User: The target is an ArsR family transcriptional regulator from Candidatus Micrarchaeota, or possibly one domain of it: MGRQANNQGEHKWRHLRVLVKPQNQAIIHLLSDGKPRMPVEICRELKEFPKATLYIAMRELVMKKILIPKIIVEKGKKRKTLTDILGYTLDPDVSELIKLLNEADKLAENISMR

The starting binder is a nanobody: QVQLQESGGGLVQAGGSLRLSCAASGRTSSLDAVGWFRQAPGKEREFVATVNVFFDTPVYADFVKGRFTLSRDNAKNMVYLQMNSLKPEDTAVYYCGAWDEDSESSRILKADYWGQGTQVTVSS

Where do they meet?

Advisor: Numbering each chain sequentially, the binder's CDR2 lies against target Pro39, Tyr55, Met58, Arg59, Val62, Pro69, Ile71 and Tyr88. Its CDR3 touches target Asp84, Ile85 and Leu86 and forms salt bridges with Glu41 and Lys51. All structures and outcomes here come from computed models of the complex, not from measurement.

User: What happens with binder phenylalanine 54 to tyrosine and aspartate 102 to glutamine?

Advisor: The predicted effect is neutral, so the parent, the best design so far, stays. In CDR2, either ring rests on target Tyr55. In CDR3, uncharged Gln102 gives up the salt bridge to target Lys51, with no evident net cost.

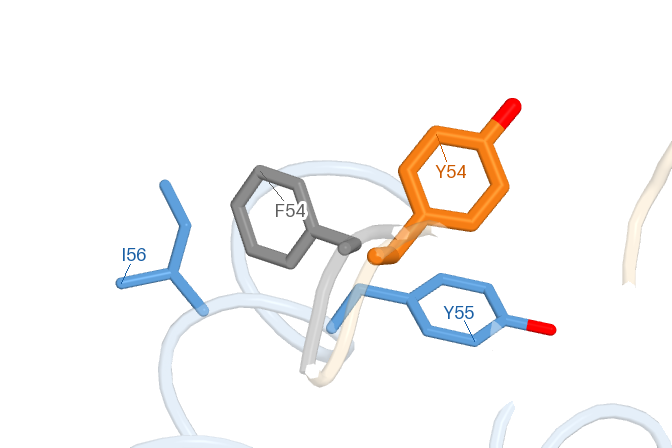
Phenylalanine 54 to tyrosine beside target Tyr55 and Ile56, with the old side chain gray, the new one orange and target residues blue. Dashes in these pictures mark polar contacts in a single prediction; a bond that most other predictions lack is treated as absent in the text.

User: And aspartate 32 to glutamate, phenylalanine 55 to leucine, serine 106 to arginine and arginine 107 to asparagine?

Advisor: This variant outperforms in silico and becomes the parent. In CDR1, the longer Glu32 hydrogen-bonds to target Tyr55, which aspartate only grazed. Leu55 keeps target Met58, Arg59 and Tyr88 but releases Pro39 and Val62. Arg106 takes over the salt bridge to target Glu41, Asn107 touches target Thr83, and binder Ile108 gains a backbone hydrogen bond with target Asp84. No single substitution can be credited.

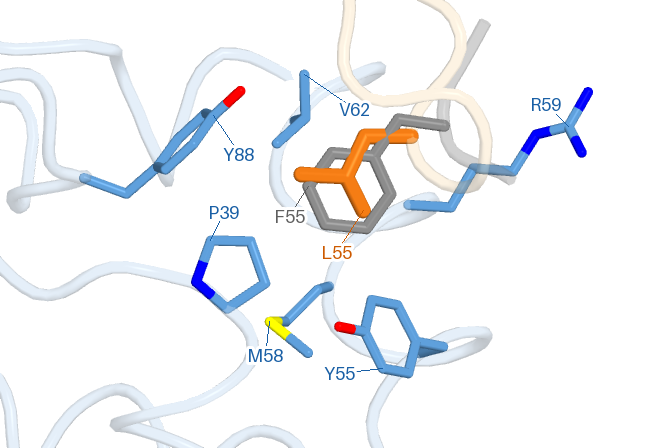
Phenylalanine 55 to leucine among target Pro39, Tyr55, Met58, Arg59, Val62 and Tyr88.

User: What about asparagine 52 to glycine with serine 103 to alanine?

Advisor: The pair is computed to be unfavorable, and no reliable pose emerges. Asn52 in CDR2 and Ser103 in CDR3 only brush the target, so contacts explain little; glycine may loosen its loop.

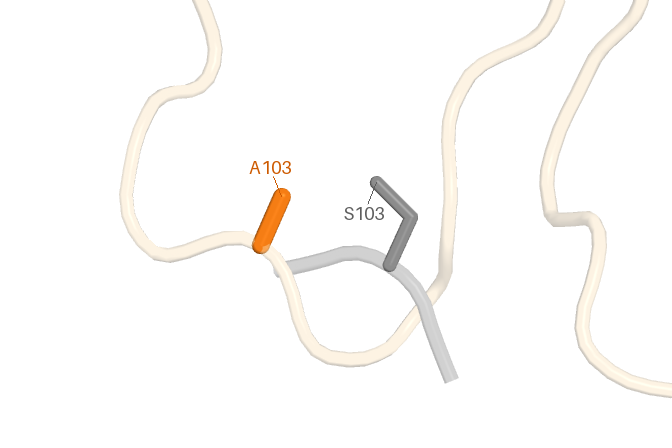
Serine 103 to alanine, with no target residue near enough to draw.

User: Asparagine 52 to methionine with arginine 106 to proline?

Advisor: The prediction is essentially unchanged, and the parent stands. Met52 reaches target Met38, Pro69, Leu86, Gly87 and Tyr88, while Pro106 keeps Ile85 but loses Glu41. The pose shifts and binder Glu32 loses its hydrogen bond, so gains and losses may cancel.

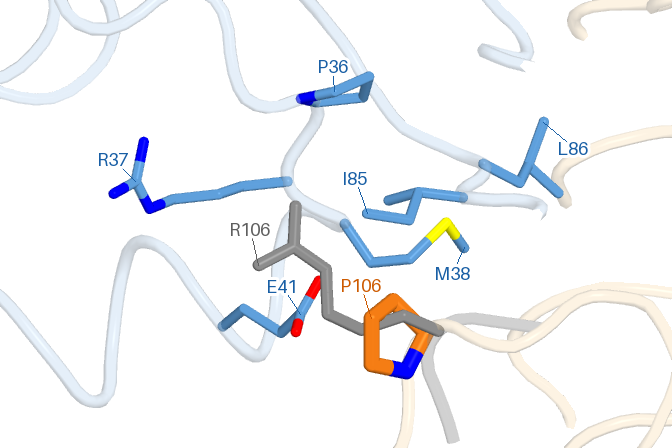
Arginine 106 to proline near target Pro36, Met38, Glu41 and Ile85.

User: How about leucine 55 to serine, serine 103 to asparagine, asparagine 107 to arginine and leucine 109 to isoleucine?

Advisor: This variant is much less likely to bind, by the model, which cannot place it with confidence. Small, polar serine probably covers target Met58 and Tyr88 poorly, though the CDR3 substitutions could also be responsible.

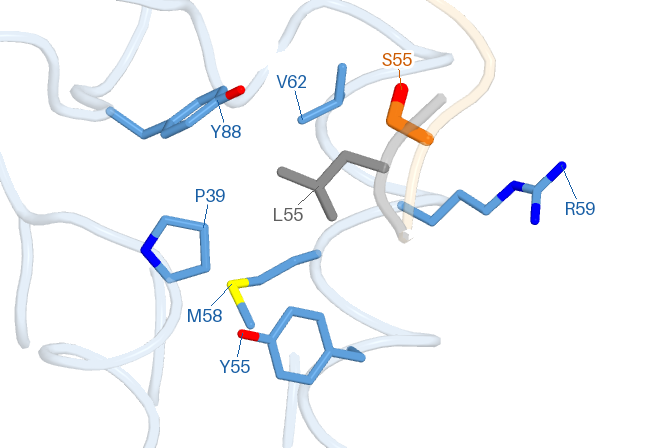
Leucine 55 to serine, overlaid on the parent's pose near target Met58, Arg59 and Tyr88.

User: Leucine 109 to histidine and lysine 110 to serine?

Advisor: They perform about like the parent in silico and are not kept. His109 settles against target Leu82, which leucine only skimmed, and neither residue at 110 makes lasting contact. This end of CDR3 seems peripheral.

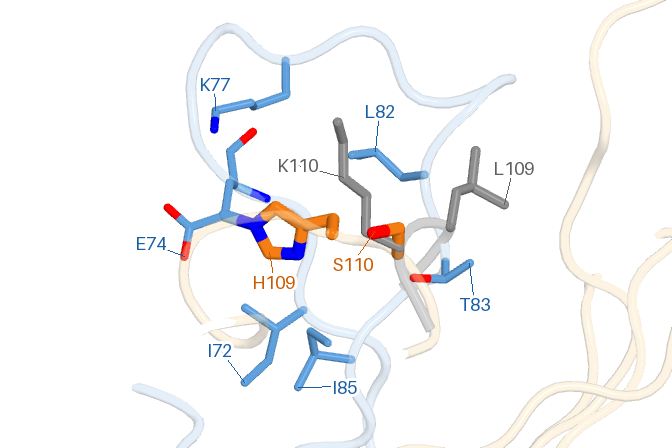
Leucine 109 to histidine and lysine 110 to serine near target Glu74, Leu82 and Thr83, with the parent overlaid on the new pose.

User: What of leucine 55 to phenylalanine, aspartate 56 to serine, serine 105 to arginine and isoleucine 108 to lysine?

Advisor: The predicted effect is strongly negative, with no dependable pose. Serine cannot replace Asp56's salt bridge to target Arg59, and lysine puts a charge where Ile108 lay against target Asp84 and hydrophobic Leu86. Either could contribute.

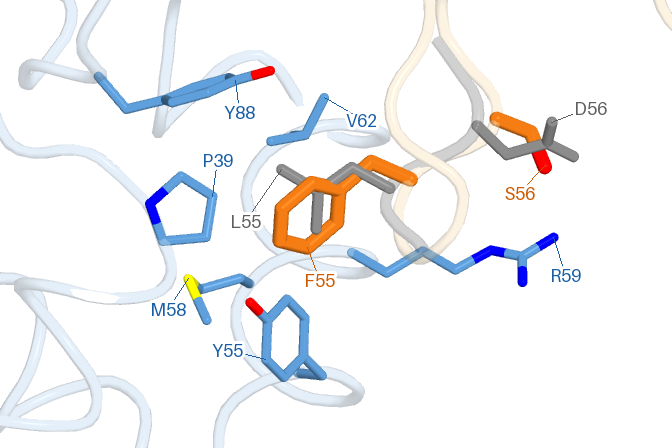
Leucine 55 to phenylalanine and aspartate 56 to serine, overlaid on the parent's pose near target Met58, Arg59 and Tyr88.

User: And proline 58 to threonine with asparagine 107 to tyrosine?

Advisor: The pair is computed to be highly favorable, giving a new parent. Where asparagine touched only target Thr83, Tyr107 also lies against Ile85 and Glu74 and hydrogen-bonds to the latter. A broad ring with a hydroxyl plausibly suits this mixed surface. Binder position 58 makes no stable contact either way, but it could reshape CDR2, where Leu55 gains target Tyr55 and Thr57 gains Pro69.

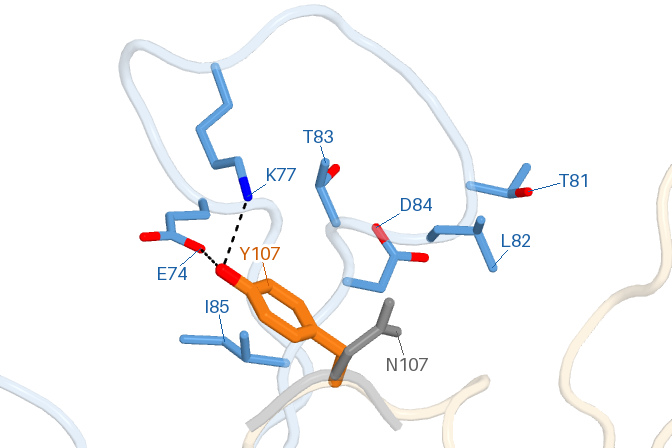
Asparagine 107 to tyrosine beside target Glu74, Thr83 and Ile85.

User: Asparagine 52 to methionine with glutamate 101 to lysine?

Advisor: The model finds binding about equally likely, so the parent remains. Met52 again reaches the patch around target Leu86 and Tyr88, and CDR3's Lys101 hardly engages. Binder Glu32 leaves target Tyr55, perhaps offsetting the added packing.

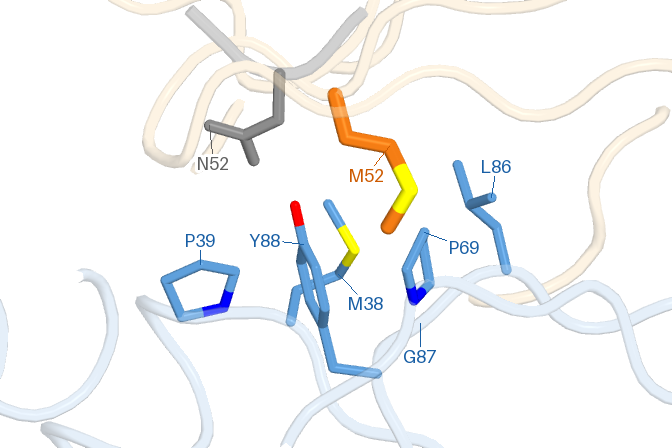
Asparagine 52 to methionine among target Met38, Pro69, Leu86, Gly87 and Tyr88.

User: What about asparagine 52 to arginine with leucine 55 to methionine?

Advisor: This variant underperforms by a wide margin in silico. Arg52 gains packing and a hydrogen bond to the target's Leu86 backbone, but burying its charge among Pro39, Leu86 and Tyr88 may be costly. Met55 also loses leucine's contact with target Tyr55.

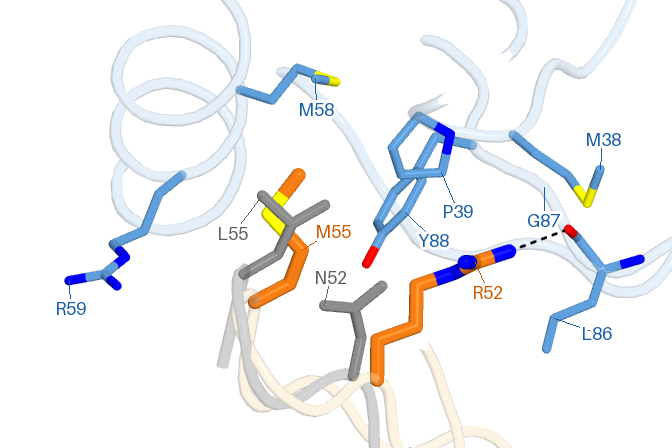
Leucine 55 to methionine and asparagine 52 to arginine near target Pro39, Met58, Leu86 and Tyr88.

User: Serine 103 to leucine and serine 105 to glutamate?

Advisor: Together they are computed to be very unfavorable. These CDR3 positions have little target contact before or after. The harm may be indirect, since binder Glu32 loses target Tyr55 and binder Thr57 loses Pro69.

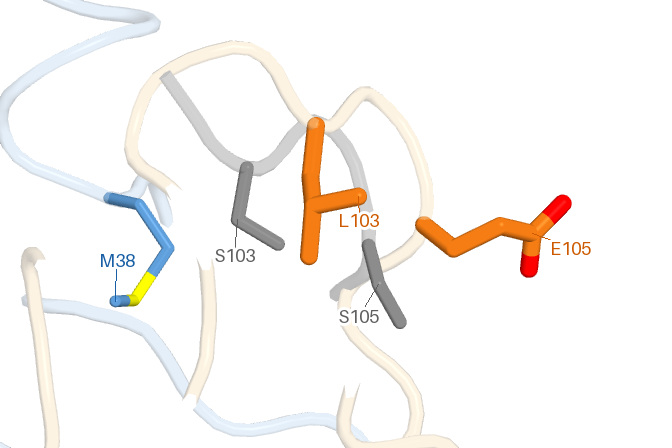
Serine 103 to leucine and serine 105 to glutamate near target Met38.

User: Leucine 55 to asparagine with tyrosine 107 to arginine?

Advisor: By the model, binding is far less likely, and the pose is uncertain. Polar asparagine replaces the leucine against target Tyr55, Met58 and Tyr88, and flexible arginine replaces the ring over Thr83 and Ile85. Both patches probably lose packing.

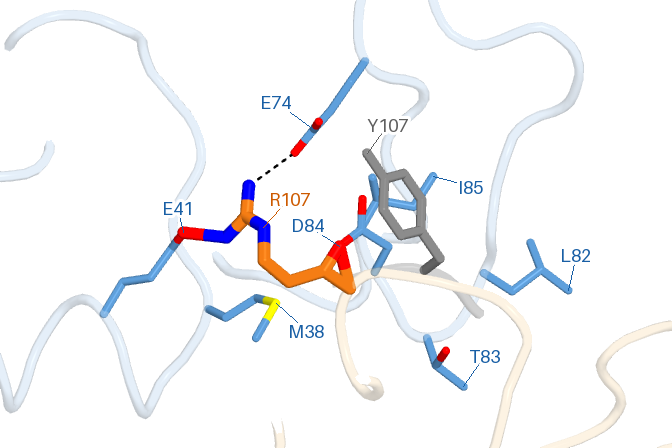
Tyrosine 107 to arginine near target Glu74, Thr83 and Ile85.

User: How about glutamate 32 to aspartate, asparagine 52 to phenylalanine, leucine 55 to phenylalanine and arginine 106 to serine?

Advisor: The variant heavily underperforms in silico. Both phenylalanines pack widely, including on target Pro39 and Tyr88, and Ser106 hydrogen-bonds to target Glu41. However, Asp32 keeps only its hydrogen bond to target Tyr55, binder Thr57 loses target Val62 and Pro69, and binder Glu104 loses its salt bridge to target Arg44. The rings may crowd the interface.

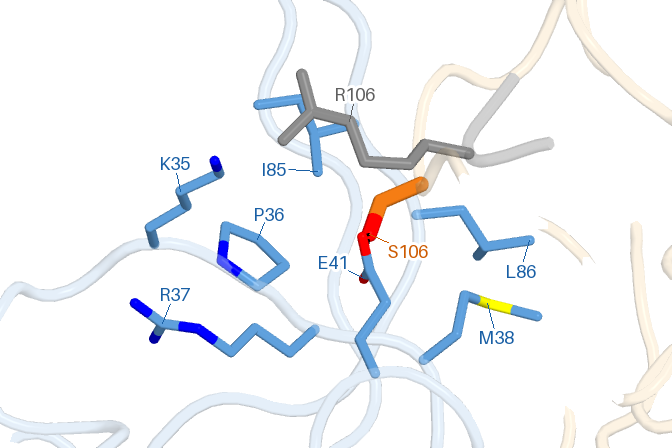
Arginine 106 to serine near target Met38, Glu41, Ile85 and Leu86.

User: Glutamate 32 to lysine with leucine 109 to tyrosine?

Advisor: Here the predicted effect is sharply negative. Lys32 abandons target Pro39 and Tyr55, and its charge may suit nearby target Lys51 poorly. Tyr109 loses leucine's contacts with target Thr81 and Leu82, merely brushing Asp84.

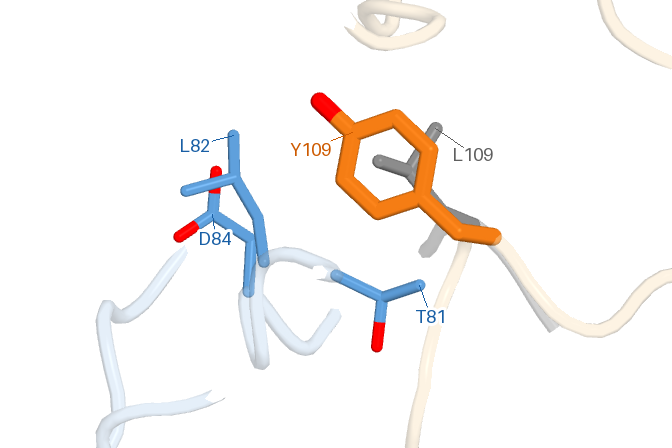
Leucine 109 to tyrosine near target Thr81, Leu82 and Asp84.

User: And threonine 57 to serine with arginine 106 to proline?

Advisor: This variant is more likely to bind, by the model, and takes over as parent. Ser57 keeps the hydrogen bond to target Tyr88 and now packs there instead of on Val62 and Pro69. Pro106 drops target Met38 and Glu41 but retains Ile85 and a backbone hydrogen bond with Leu86. Proline may stiffen CDR3, but its earlier pairing with Met52 was neutral, so any benefit depends on context.

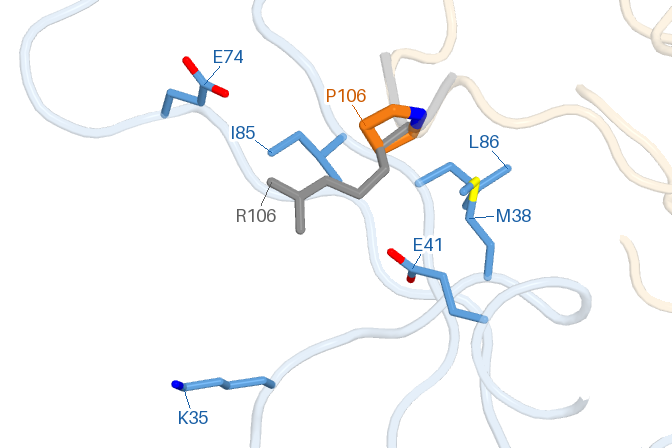
Arginine 106 to proline near target Met38, Glu41, Ile85 and Leu86.

User: Glutamate 32 to glycine with aspartate 102 to glycine?

Advisor: The computed outcome is markedly unfavorable. Gly32 loses target Tyr55, as does binder Leu55, while Gly102 loses the salt bridge to target Lys51 and most contact with Val40. Glutamine also broke that bridge in a neutral variant, so the lost packing or looser loops may matter more.

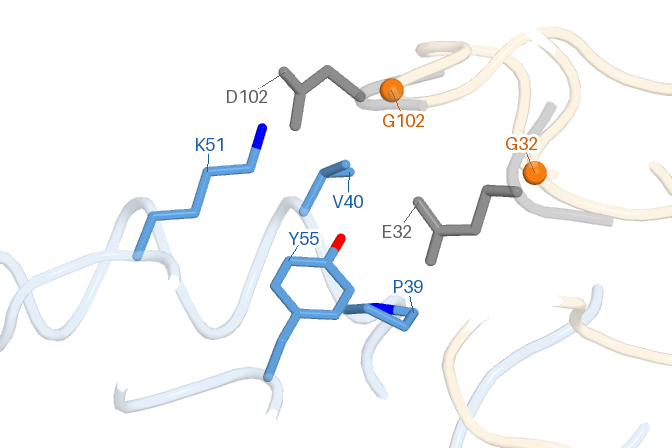
Aspartate 102 to glycine and glutamate 32 to glycine near target Val40, Lys51 and Tyr55.

User: What about leucine 55 to phenylalanine, glutamate 101 to arginine, glutamate 104 to threonine and proline 106 to serine?

Advisor: It greatly underperforms the parent in silico. Phe55 adds target Pro39, Arg59 and Val62, and Ser106 trades Ile85 for Met38. Thr104 loses the salt bridge to target Arg44, and binder Ser57 stops packing on target Tyr88. Arg101 makes only glancing contact, but removing two acids and adding a base may suit this basic region poorly.

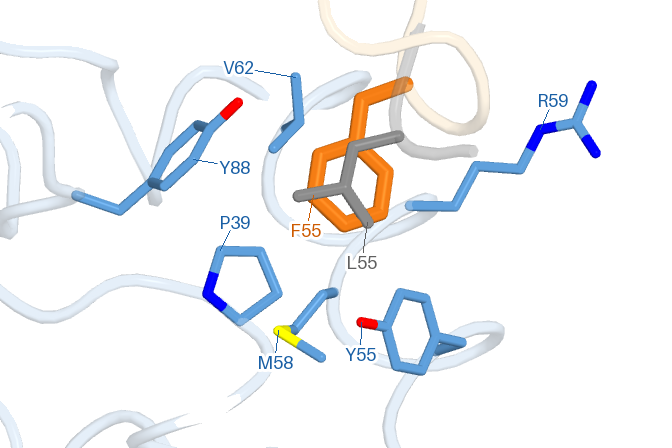
Leucine 55 to phenylalanine among target Pro39, Tyr55, Met58, Arg59, Val62 and Tyr88.

User: Which design comes out best?

Advisor: The parent carrying Glu32, Leu55, Ser57, Thr58, Pro106 and Tyr107 far outperforms the start in silico, with a moderately confident interface: QVQLQESGGGLVQAGGSLRLSCAASGRTSSLEAVGWFRQAPGKEREFVATVNVFLDSTVYADFVKGRFTLSRDNAKNMVYLQMNSLKPEDTAVYYCGAWDEDSESPYILKADYWGQGTQVTVSS

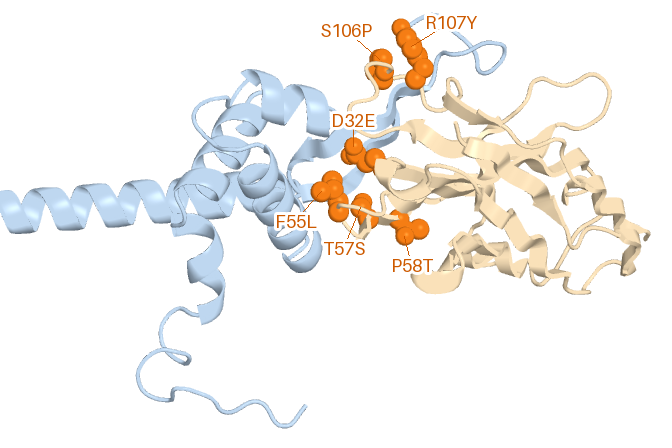
The final complex, with the target pale blue, the binder pale orange and side chains that differ from the start as orange spheres.

User: So what does this target want from a binder?

Advisor: The predictions favor covering two patches. At one, binder Leu55 packs on target Tyr55, Met58 and Tyr88, flanked by glutamate at 32 and a small hydroxyl side chain at 57 that hydrogen-bond to those tyrosines. At the other, binder Tyr107 spans target Glu74, Thr83 and Ile85, while Pro106 and hydrophobic Ile108 pair their backbones with target Leu86 and Asp84. Around these, binder Phe47 and Val59 cover target Ile71, and acids at 102 and 104 meet target Lys51 and Arg44, though the former seems replaceable.

The predictions disfavor replacing binder Glu32, Leu55, Tyr107 or Ile108, and putting glycine, arginine or phenylalanine at 52, where extra contacts bring no net gain. Since every substitution comes with others, these preferences are inferences.